Client: The target is bacterial TDP-4-oxo-6-deoxy-alpha-D-glucose-3,4-oxoisomerase: MRGGHAFKEQREFIVALSGSFNVFVDDGIHKQSFSLNRSYYGLYIPCGLWRQMENFSTNALALVLSSTKFIESDYIRDYNAFLKYRREYEKQHI

The starting nanobody, numbered sequentially along its chain, is: QVQLQESGGGLVQAGGSLRLSCAASGRTFSLSKMAWFRQTPGKEREFVAAIYPKVDKTLYADSVKGRLTISRGNAKNTVSLQMNVLKPDDTAVYYCAARERPFSLRMKYWGQGTQVTVSS

A model of the two together, with the target as the first chain:
Amino acid sequence: MRGGHAFKEQREFIVALSGSFNVFVDDGIHKQSFSLNRSYYGLYIPCGLWRQMENFSTNALALVLSSTKFIESDYIRDYNAFLKYRREYEKQHI
Amino acid sequence: QVQLQESGGGLVQAGGSLRLSCAASGRTFSLSKMAWFRQTPGKEREFVAAIYPKVDKTLYADSVKGRLTISRGNAKNTVSLQMNVLKPDDTAVYYCAARERPFSLRMKYWGQGTQVTVSS
């Protein structure tokens, strides 16, 4: 597992600088994989989504841009904890 | 675009039952979530229940679990809220809401609401 986690507030933008890889995204209900294989576009990851990167090509180089500096309390590293967190989020009207 | 229309509200005695319906029209195949919210005057809208049509899952607020049931309605693109053992505290305007895309955070479409009044 590479980069499997979610953020409560932090947002990310992921670009393949070289090669290719997949970004798996999970909102606790739906799942989707996105292929990144060009350096002129990327994938925006809002807060509250579980994401991990997979299927790296031999020459893959990922750039990950973050909206904030490292804040340990913002990470959700356990998938079951993420599911619990997301369930509560889905009960909001915003 | 998606339009939502609630129906089935009304006056009911405490302990009674009521069935709300929400009909969705327009580009309904794109919906990832349909939900019921309720609101009393002076308070924020409160989540009641949701259904996720693409994965056939449901979610309930703790306060209504076991009494209220969200399900697919009889008509296509319809969602129902079966409300049993109603209490005066269930009095509110009930809104149907829908979200178009998975991974989106906010509800995009809202109905006008239907009043439910539970008398003692």

Consultant: All structures and outcomes here are computed predictions, with nothing measured in a lab.

Client: Take binder changes S32K+Y52I. In CDR1, S32 grazes target H30; in CDR2, Y52 rests against target I29 and E90, hydrogen-bonding to the latter. I claim this mutant and the starting design bind about equally. True or false?

Consultant: False; the mutant is predicted to bind far worse, and has no reliable pose. Isoleucine cannot replace the tyrosine's hydrogen bond, which may matter, though the new lysine could also contribute. The starting design remains our reference.

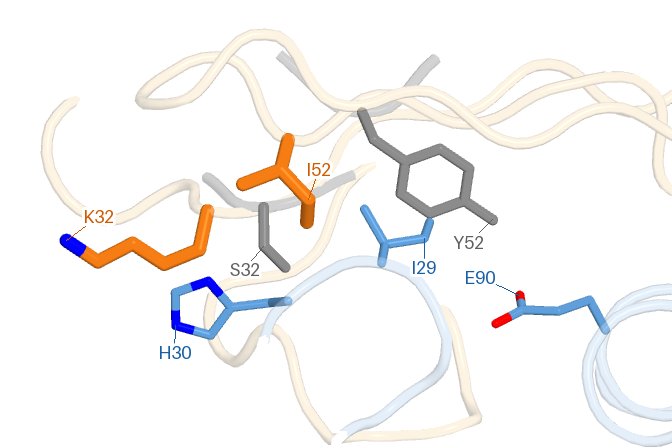
S32K+Y52I near target I29, H30 and E90, with old side chains gray, new ones orange and target residues blue. Dashes in these pictures mark polar contacts in a single prediction; only those that persist from model to model count as bonds in the text.

Client: In CDR3, F103 lies against target V25, D27, H30, K31, Q32 and L49, and binder L105 against target Y89. After F103I+L105Y, how well does the nanobody bind?

Consultant: Probably less well, by the prediction. Binder Y105 keeps target Y89 and adds P46, but binder I103 only brushes target P46 and L49. Giving up the ring's broad contact with little in return may explain it.

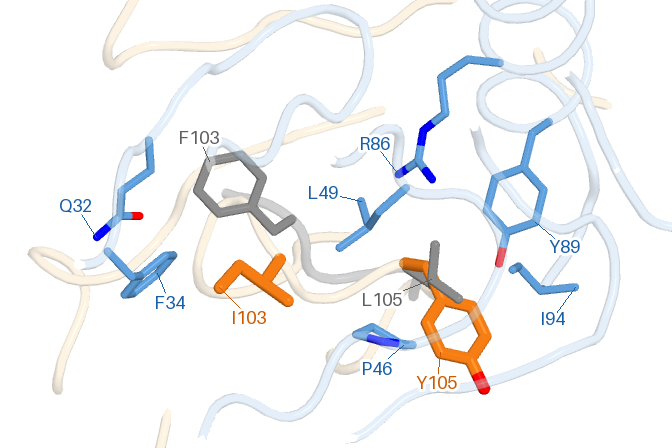
F103I+L105Y among target Q32, F34, P46, L49 and Y89.

Client: In CDR3, E100 has no stable contact and P102 touches target H30. What is the net effect of E100Y+P102L?

Consultant: A predicted gain in binding, so this becomes the reference. Binder Y100 still has no stable partner and L102 still meets target H30, so the contacts don't explain it. Replacing proline might let the loop settle more comfortably.

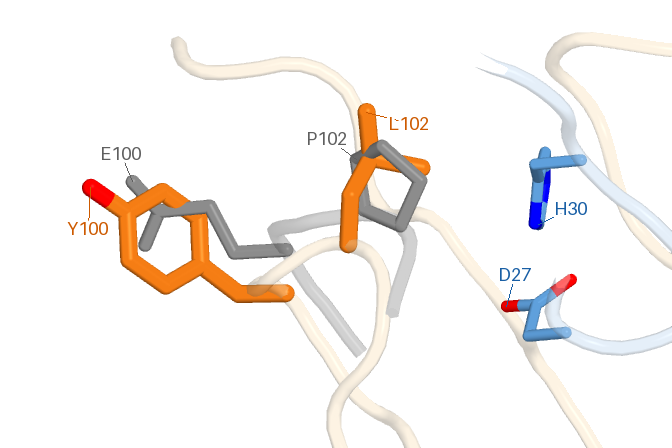
E100Y+P102L with target D27 and H30.

Client: V55 in CDR2 touches target H30, while binder F103 covers target V25, D27, H30, Q32 and L49. Tell me what V55Y+F103L does to affinity.

Consultant: It sharply lowers predicted affinity, leaving no dependable pose. Leucine may cover that patch less well, or tyrosine may crowd target H30.

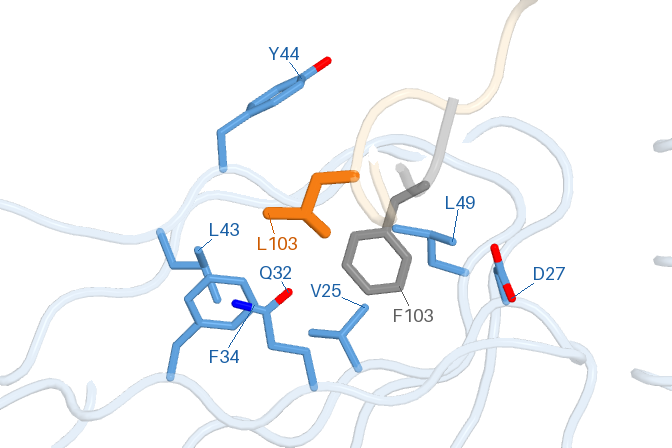
F103L amid target V25, D27, Q32, F34 and L49.

Client: Binder S32 skims target H30, and binder L102 leans on it. I claim S32Y+L102F binds about as well as the reference. True or false?

Consultant: False; modelled binding is much worse, and the binder cannot be placed with confidence. Two bulky rings near the same histidine may be more than the space allows.

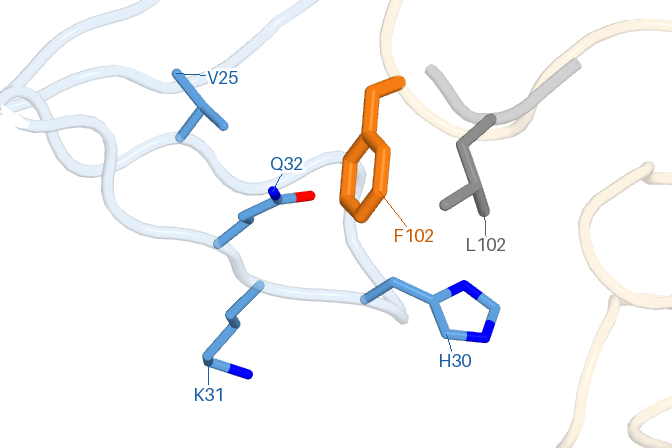
L102F beside target V25, H30, K31 and Q32.

Client: Binder Y52 contacts target I29 and hydrogen-bonds to E90, while K57, also in CDR2, just reaches target I29. How well does the nanobody bind after Y52L+K57I?

Consultant: Far less well, the prediction suggests, with no clear pose. As with isoleucine, leucine at 52 offers the target's carboxylate no hydrogen bond, a plausible cause that the paired change leaves unproven.

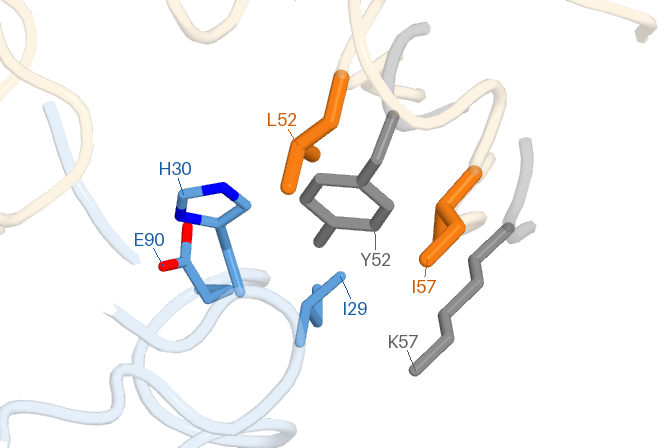
Y52L+K57I near target I29, H30 and E90.

Client: L59 in CDR2 sits against R87 and K91 at the target's C-terminal helix. M107 in CDR3 shares a backbone-to-backbone hydrogen bond with target I94. What is the net effect of L59M+M107I?

Consultant: A net gain in computed binding, and both changes carry forward. Binder M59 adds target E90 to its contacts, perhaps because flexible methionine follows the helix surface better. Binder I107 has no lasting contact, but K33 gains a hydrogen bond to target H93's backbone, and binder K33 and F37 now meet target I94. Some contacts go, including binder F37 with target Q92. A better seat for the target's tail may outweigh them.

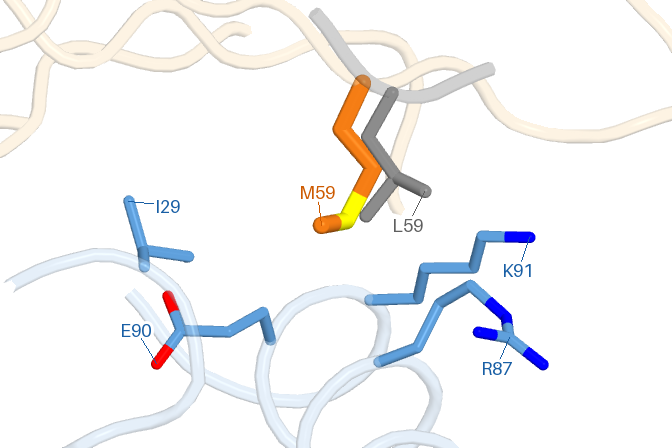
L59M with target I29, R87, E90 and K91.

Client: Binder Y52 now touches target H30 as well as I29 and E90, and K54 in CDR2 grazes that histidine. Tell me what Y52D+K54L does to affinity.

Consultant: Expected affinity falls steeply, and no convincing pose emerges. Aspartate removes the ring and puts negative charge near target E90, which probably repels it.

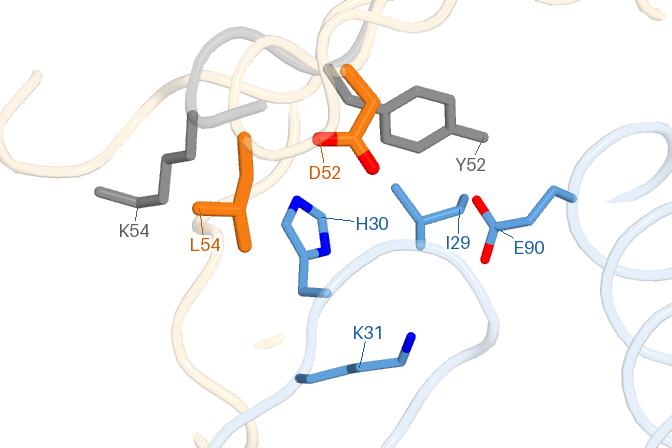
Y52D+K54L laid onto the earlier pose, with target I29, H30, K31 and E90.

Client: Binder L102 touches target H30, and binder F103 spans target V25, D27, H30, K31, Q32, F34 and L49. I claim L102M+F103R and the reference bind about equally. True or false?

Consultant: False; the mutant is predicted to bind better and becomes the reference. Binder M102 has no stable contact, while R103 lies on target F34 and hydrogen-bonds through its own backbone to target Q32. Binder R101 picks up target H30, and binder S104 gains target F34 and L43. The loop seems to spread the ring's former work over several residues, though neither change can take sole credit.

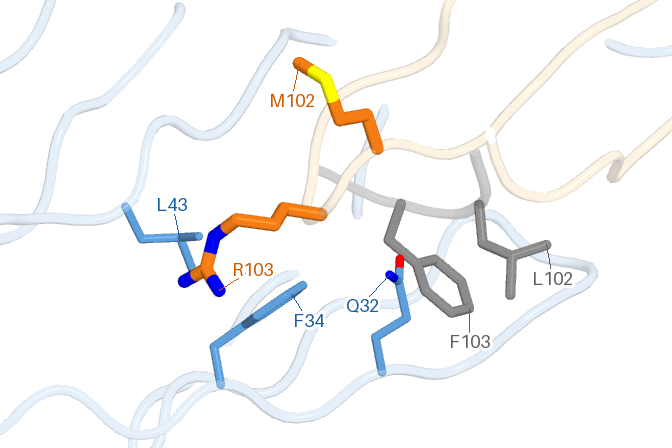
L102M+F103R with target Q32, F34 and L43, the old binder laid onto the new pose.

Client: Consider Y52R+R103K, replacing the binder's tyrosine on target I29 and E90 and its arginine on target Q32 and F34. How well does that bind?

Consultant: It is expected to bind far less well. Binder R52 forms salt bridges with target D27 and E90 but approaches the like-charged target R86. Binder K103 keeps target F34 without the backbone bond, and neighbouring CDR3 contacts disappear. Repulsion and a loosened loop may outweigh the new bridges.

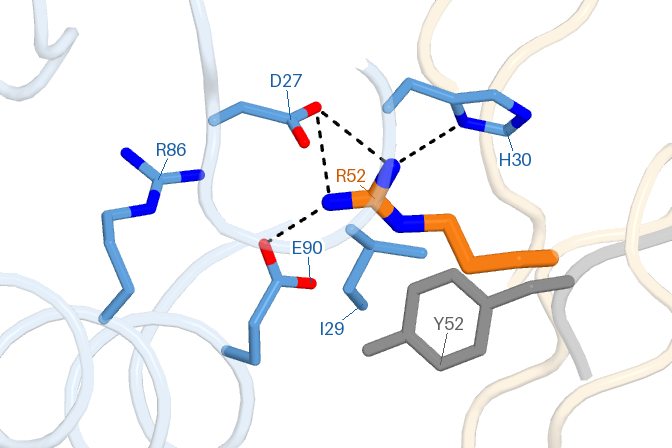
Y52R among target D27, I29, H30, R86 and E90.

Client: In CDR3, L105 rests on target Y44, while binder K108 hydrogen-bonds to target Y89 and touches I94. What is the net effect of L105I+K108T?

Consultant: A large predicted loss. Binder I105 has no persistent contact, and T108 keeps target I94 but not the hydrogen bond. Threonine is probably too short to reach, and isoleucine's branching near the backbone may suit this loop poorly.

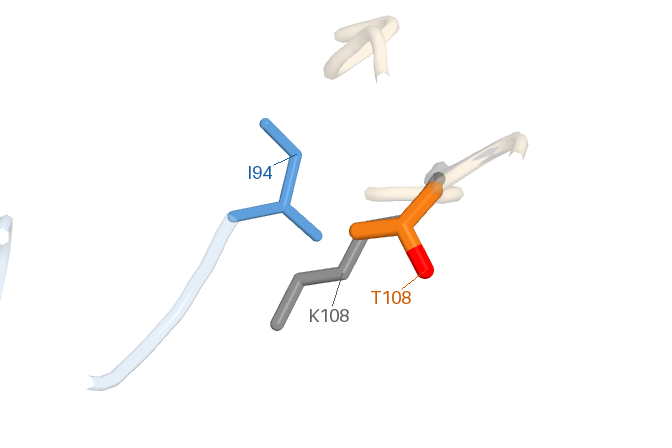
K108T beside target I94, the old binder laid onto the new pose.

Client: K33 in CDR1 forms a salt bridge with target E90 and hydrogen-bonds to the target backbone at E90 and H93. Both it and A97 in CDR3 touch target I94. Tell me what K33Y+A97W does to affinity.

Consultant: It greatly lowers computed affinity, and the pose becomes uncertain. Tyrosine cannot supply the positive charge, and tryptophan may fill the space that target I94 needs.

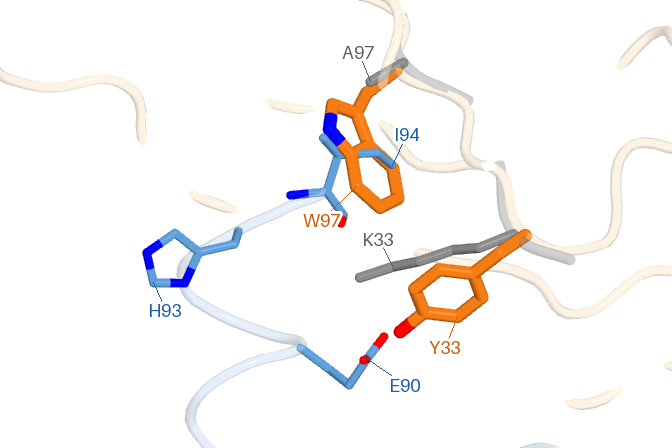
K33Y+A97W laid onto the earlier pose, with target E90, H93 and I94.

Client: R99 in CDR3 sits near target R86, pairs with E90, and touches I94 while bonding to its backbone. Binder K108 holds target Y89 and I94. I claim R99D+K108L binds about like the reference. True or false?

Consultant: False; predicted binding is far weaker, with no trustworthy pose. Aspartate might relieve repulsion from target R86, but it would face the acidic E90, and leucine cannot make lysine's hydrogen bond. Those costs probably dominate.

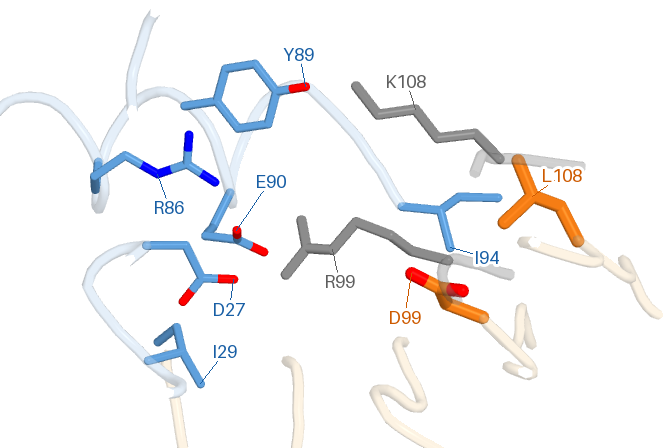
R99D+K108L among target R86, Y89, E90 and I94.

Client: A35 in CDR1 lightly touches target I94, and binder R103 engages target Q32 and F34. How well does the nanobody bind after A35S+R103N?

Consultant: Much less well, as modelled. Binder S35 has no regular contact, and N103 only skims target Q32 and F34. Binder R101 and S104 also lose contacts, suggesting that the loop slips away from the target's strands.

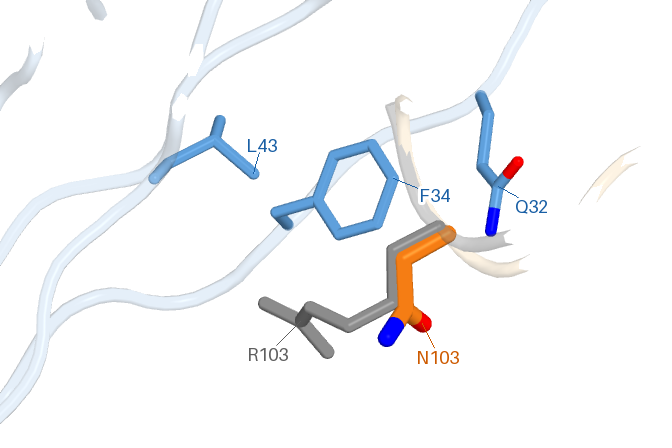
R103N with target Q32, F34 and L43.

Client: Binder K33 grips target E90, H93 and I94. S104 in CDR3 nestles against target F34 and L43 and hydrogen-bonds to the backbone of target Y44. What is the net effect of K33R+S104F?

Consultant: A heavy loss in predicted binding. Binder R33 keeps the lysine's interactions, whereas F104 makes no stable contact. That points toward position 104, where a ring probably cannot fit as serine does. However, binder R99 also stops packing against target I94, so the larger R33 may contribute.

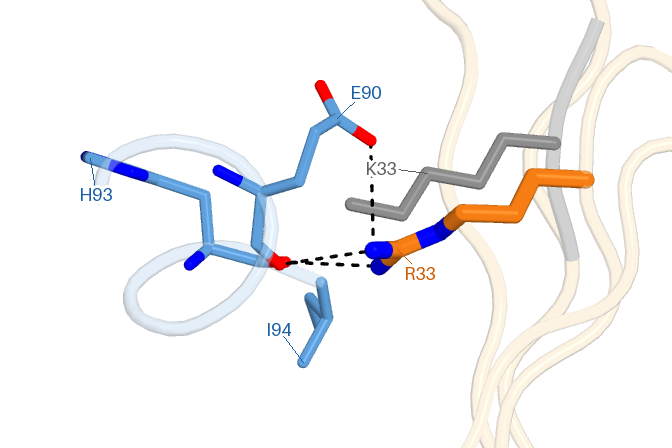
K33R beside target E90, H93 and I94.

Client: Binder R103 meets target Q32 and F34, and binder L105 meets target Y44. Tell me what R103L+L105Y does to affinity.

Consultant: It lowers modelled affinity. Binder L103 retains target F34 but loses the backbone bond, and binder Y105 moves to target P46. Binder M102 gains target V25, D27 and H30, yet binder S104 leaves target F34 and L43. The added packing apparently fails to repay the lost strand contacts.

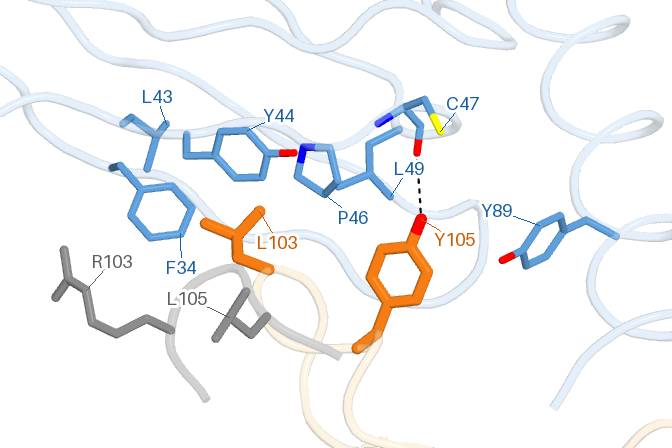
R103L+L105Y with target F34, L43, Y44 and P46, the old binder laid onto the new pose.

Client: Binder S32 brushes target H30, and binder K33 ties together target E90, H93 and I94. I claim S32N+K33S and the reference bind about equally. True or false?

Consultant: False; the mutant is computed to bind far worse and finds no settled pose. Serine at 33 has neither lysine's charge nor its reach, so the salt bridge and backbone bonds are presumably lost.

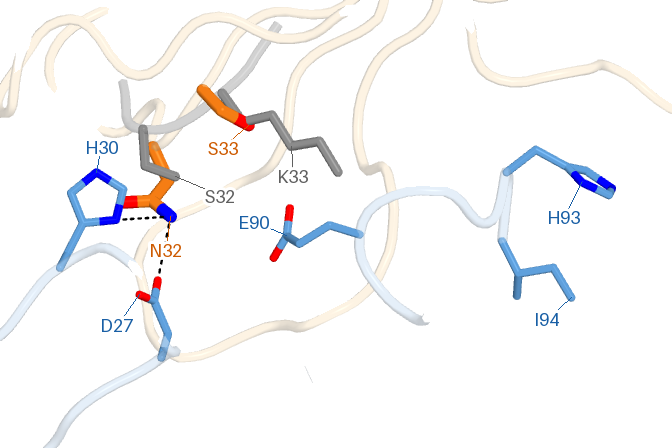
S32N+K33S with target D27, H30, E90, H93 and I94.

Client: S32P+S104Y replaces the binder serine skimming target H30 and the one against target F34, L43 and Y44. How well does that bind?

Consultant: Far less well, according to the prediction. Binder P32 still grazes target H30, but binder Y104 has no steady partner and R103 loses its backbone bond to target Q32. As with phenylalanine, a ring at 104 seems too large, although proline could also distort CDR1.

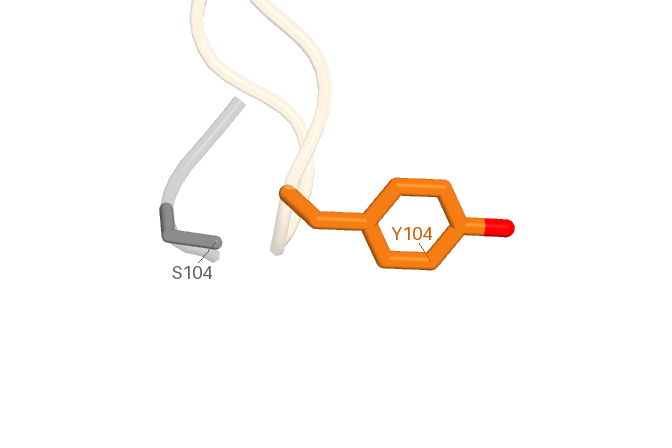
S104Y, the old binder laid onto the new pose, with no target residue close enough to draw.

Client: Binder K33 bonds to target E90 and H93 and rests on I94, which binder A35 just reaches. What is the net effect of K33R+A35F?

Consultant: A large loss in expected binding, with no credible pose. Arginine kept the contacts at 33 earlier, so phenylalanine crowding target I94 is a reasonable suspect, though neither change is tested alone.

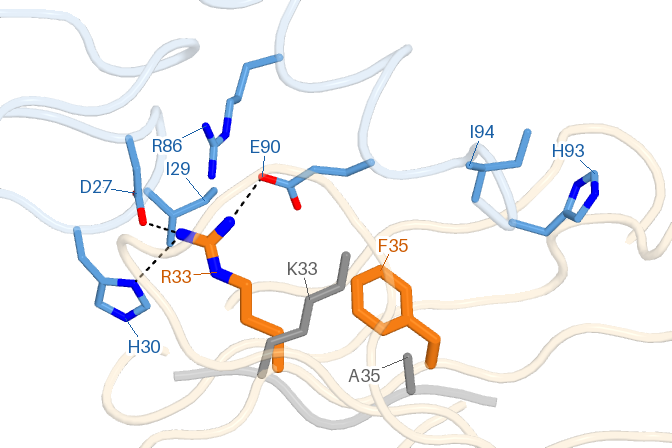
K33R+A35F among target residues including E90, H93 and I94.

Client: Which design is best overall?

Consultant: The one carrying L59M+E100Y+P102M+F103R+M107I. It has a confidently modelled interface and is predicted to bind far better than the start: QVQLQESGGGLVQAGGSLRLSCAASGRTFSLSKMAWFRQTPGKEREFVAAIYPKVDKTMYADSVKGRLTISRGNAKNTVSLQMNVLKPDDTAVYYCAARYRMRSLRIKYWGQGTQVTVSS

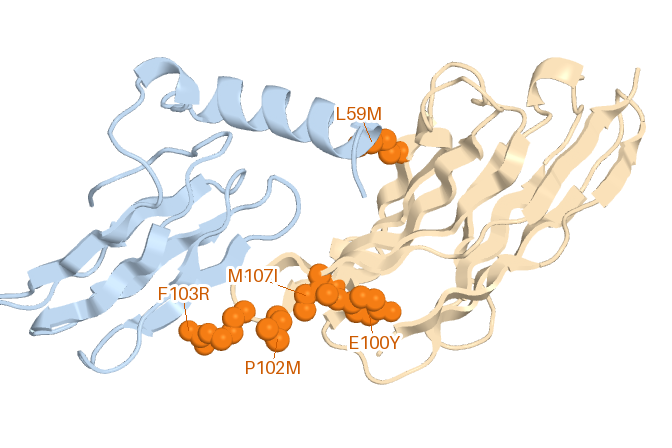
The final complex, target pale blue and binder pale orange, with side chains differing from the start as orange spheres.

Client: What does this target want from a binder?

Consultant: The predictions favor holding two regions. At the target's C-terminal helix and tail, they favor positive binder side chains at 33 and 99 and a tyrosine at 52, all converging on target E90. Binder M59 and framework F47 cover target K91. Binder A97 and framework F37 and W110 surround target I94, while the long binder K108 reaches target Y89.

Along the target's strands, they favor contacts shared across CDR3: R103 on target Q32 and F34, a small hydrogen-bonding serine at 104, and leucine at 105 on target Y44. Alongside, binder R101 meets target H30 and binder R106 pairs with target D27.

They disfavor replacing binder Y52 or K33, placing acids near target E90, and adding bulky rings at binder 35, 97 or 104. Because every mutant carries two changes, each preference for a single position remains an inference.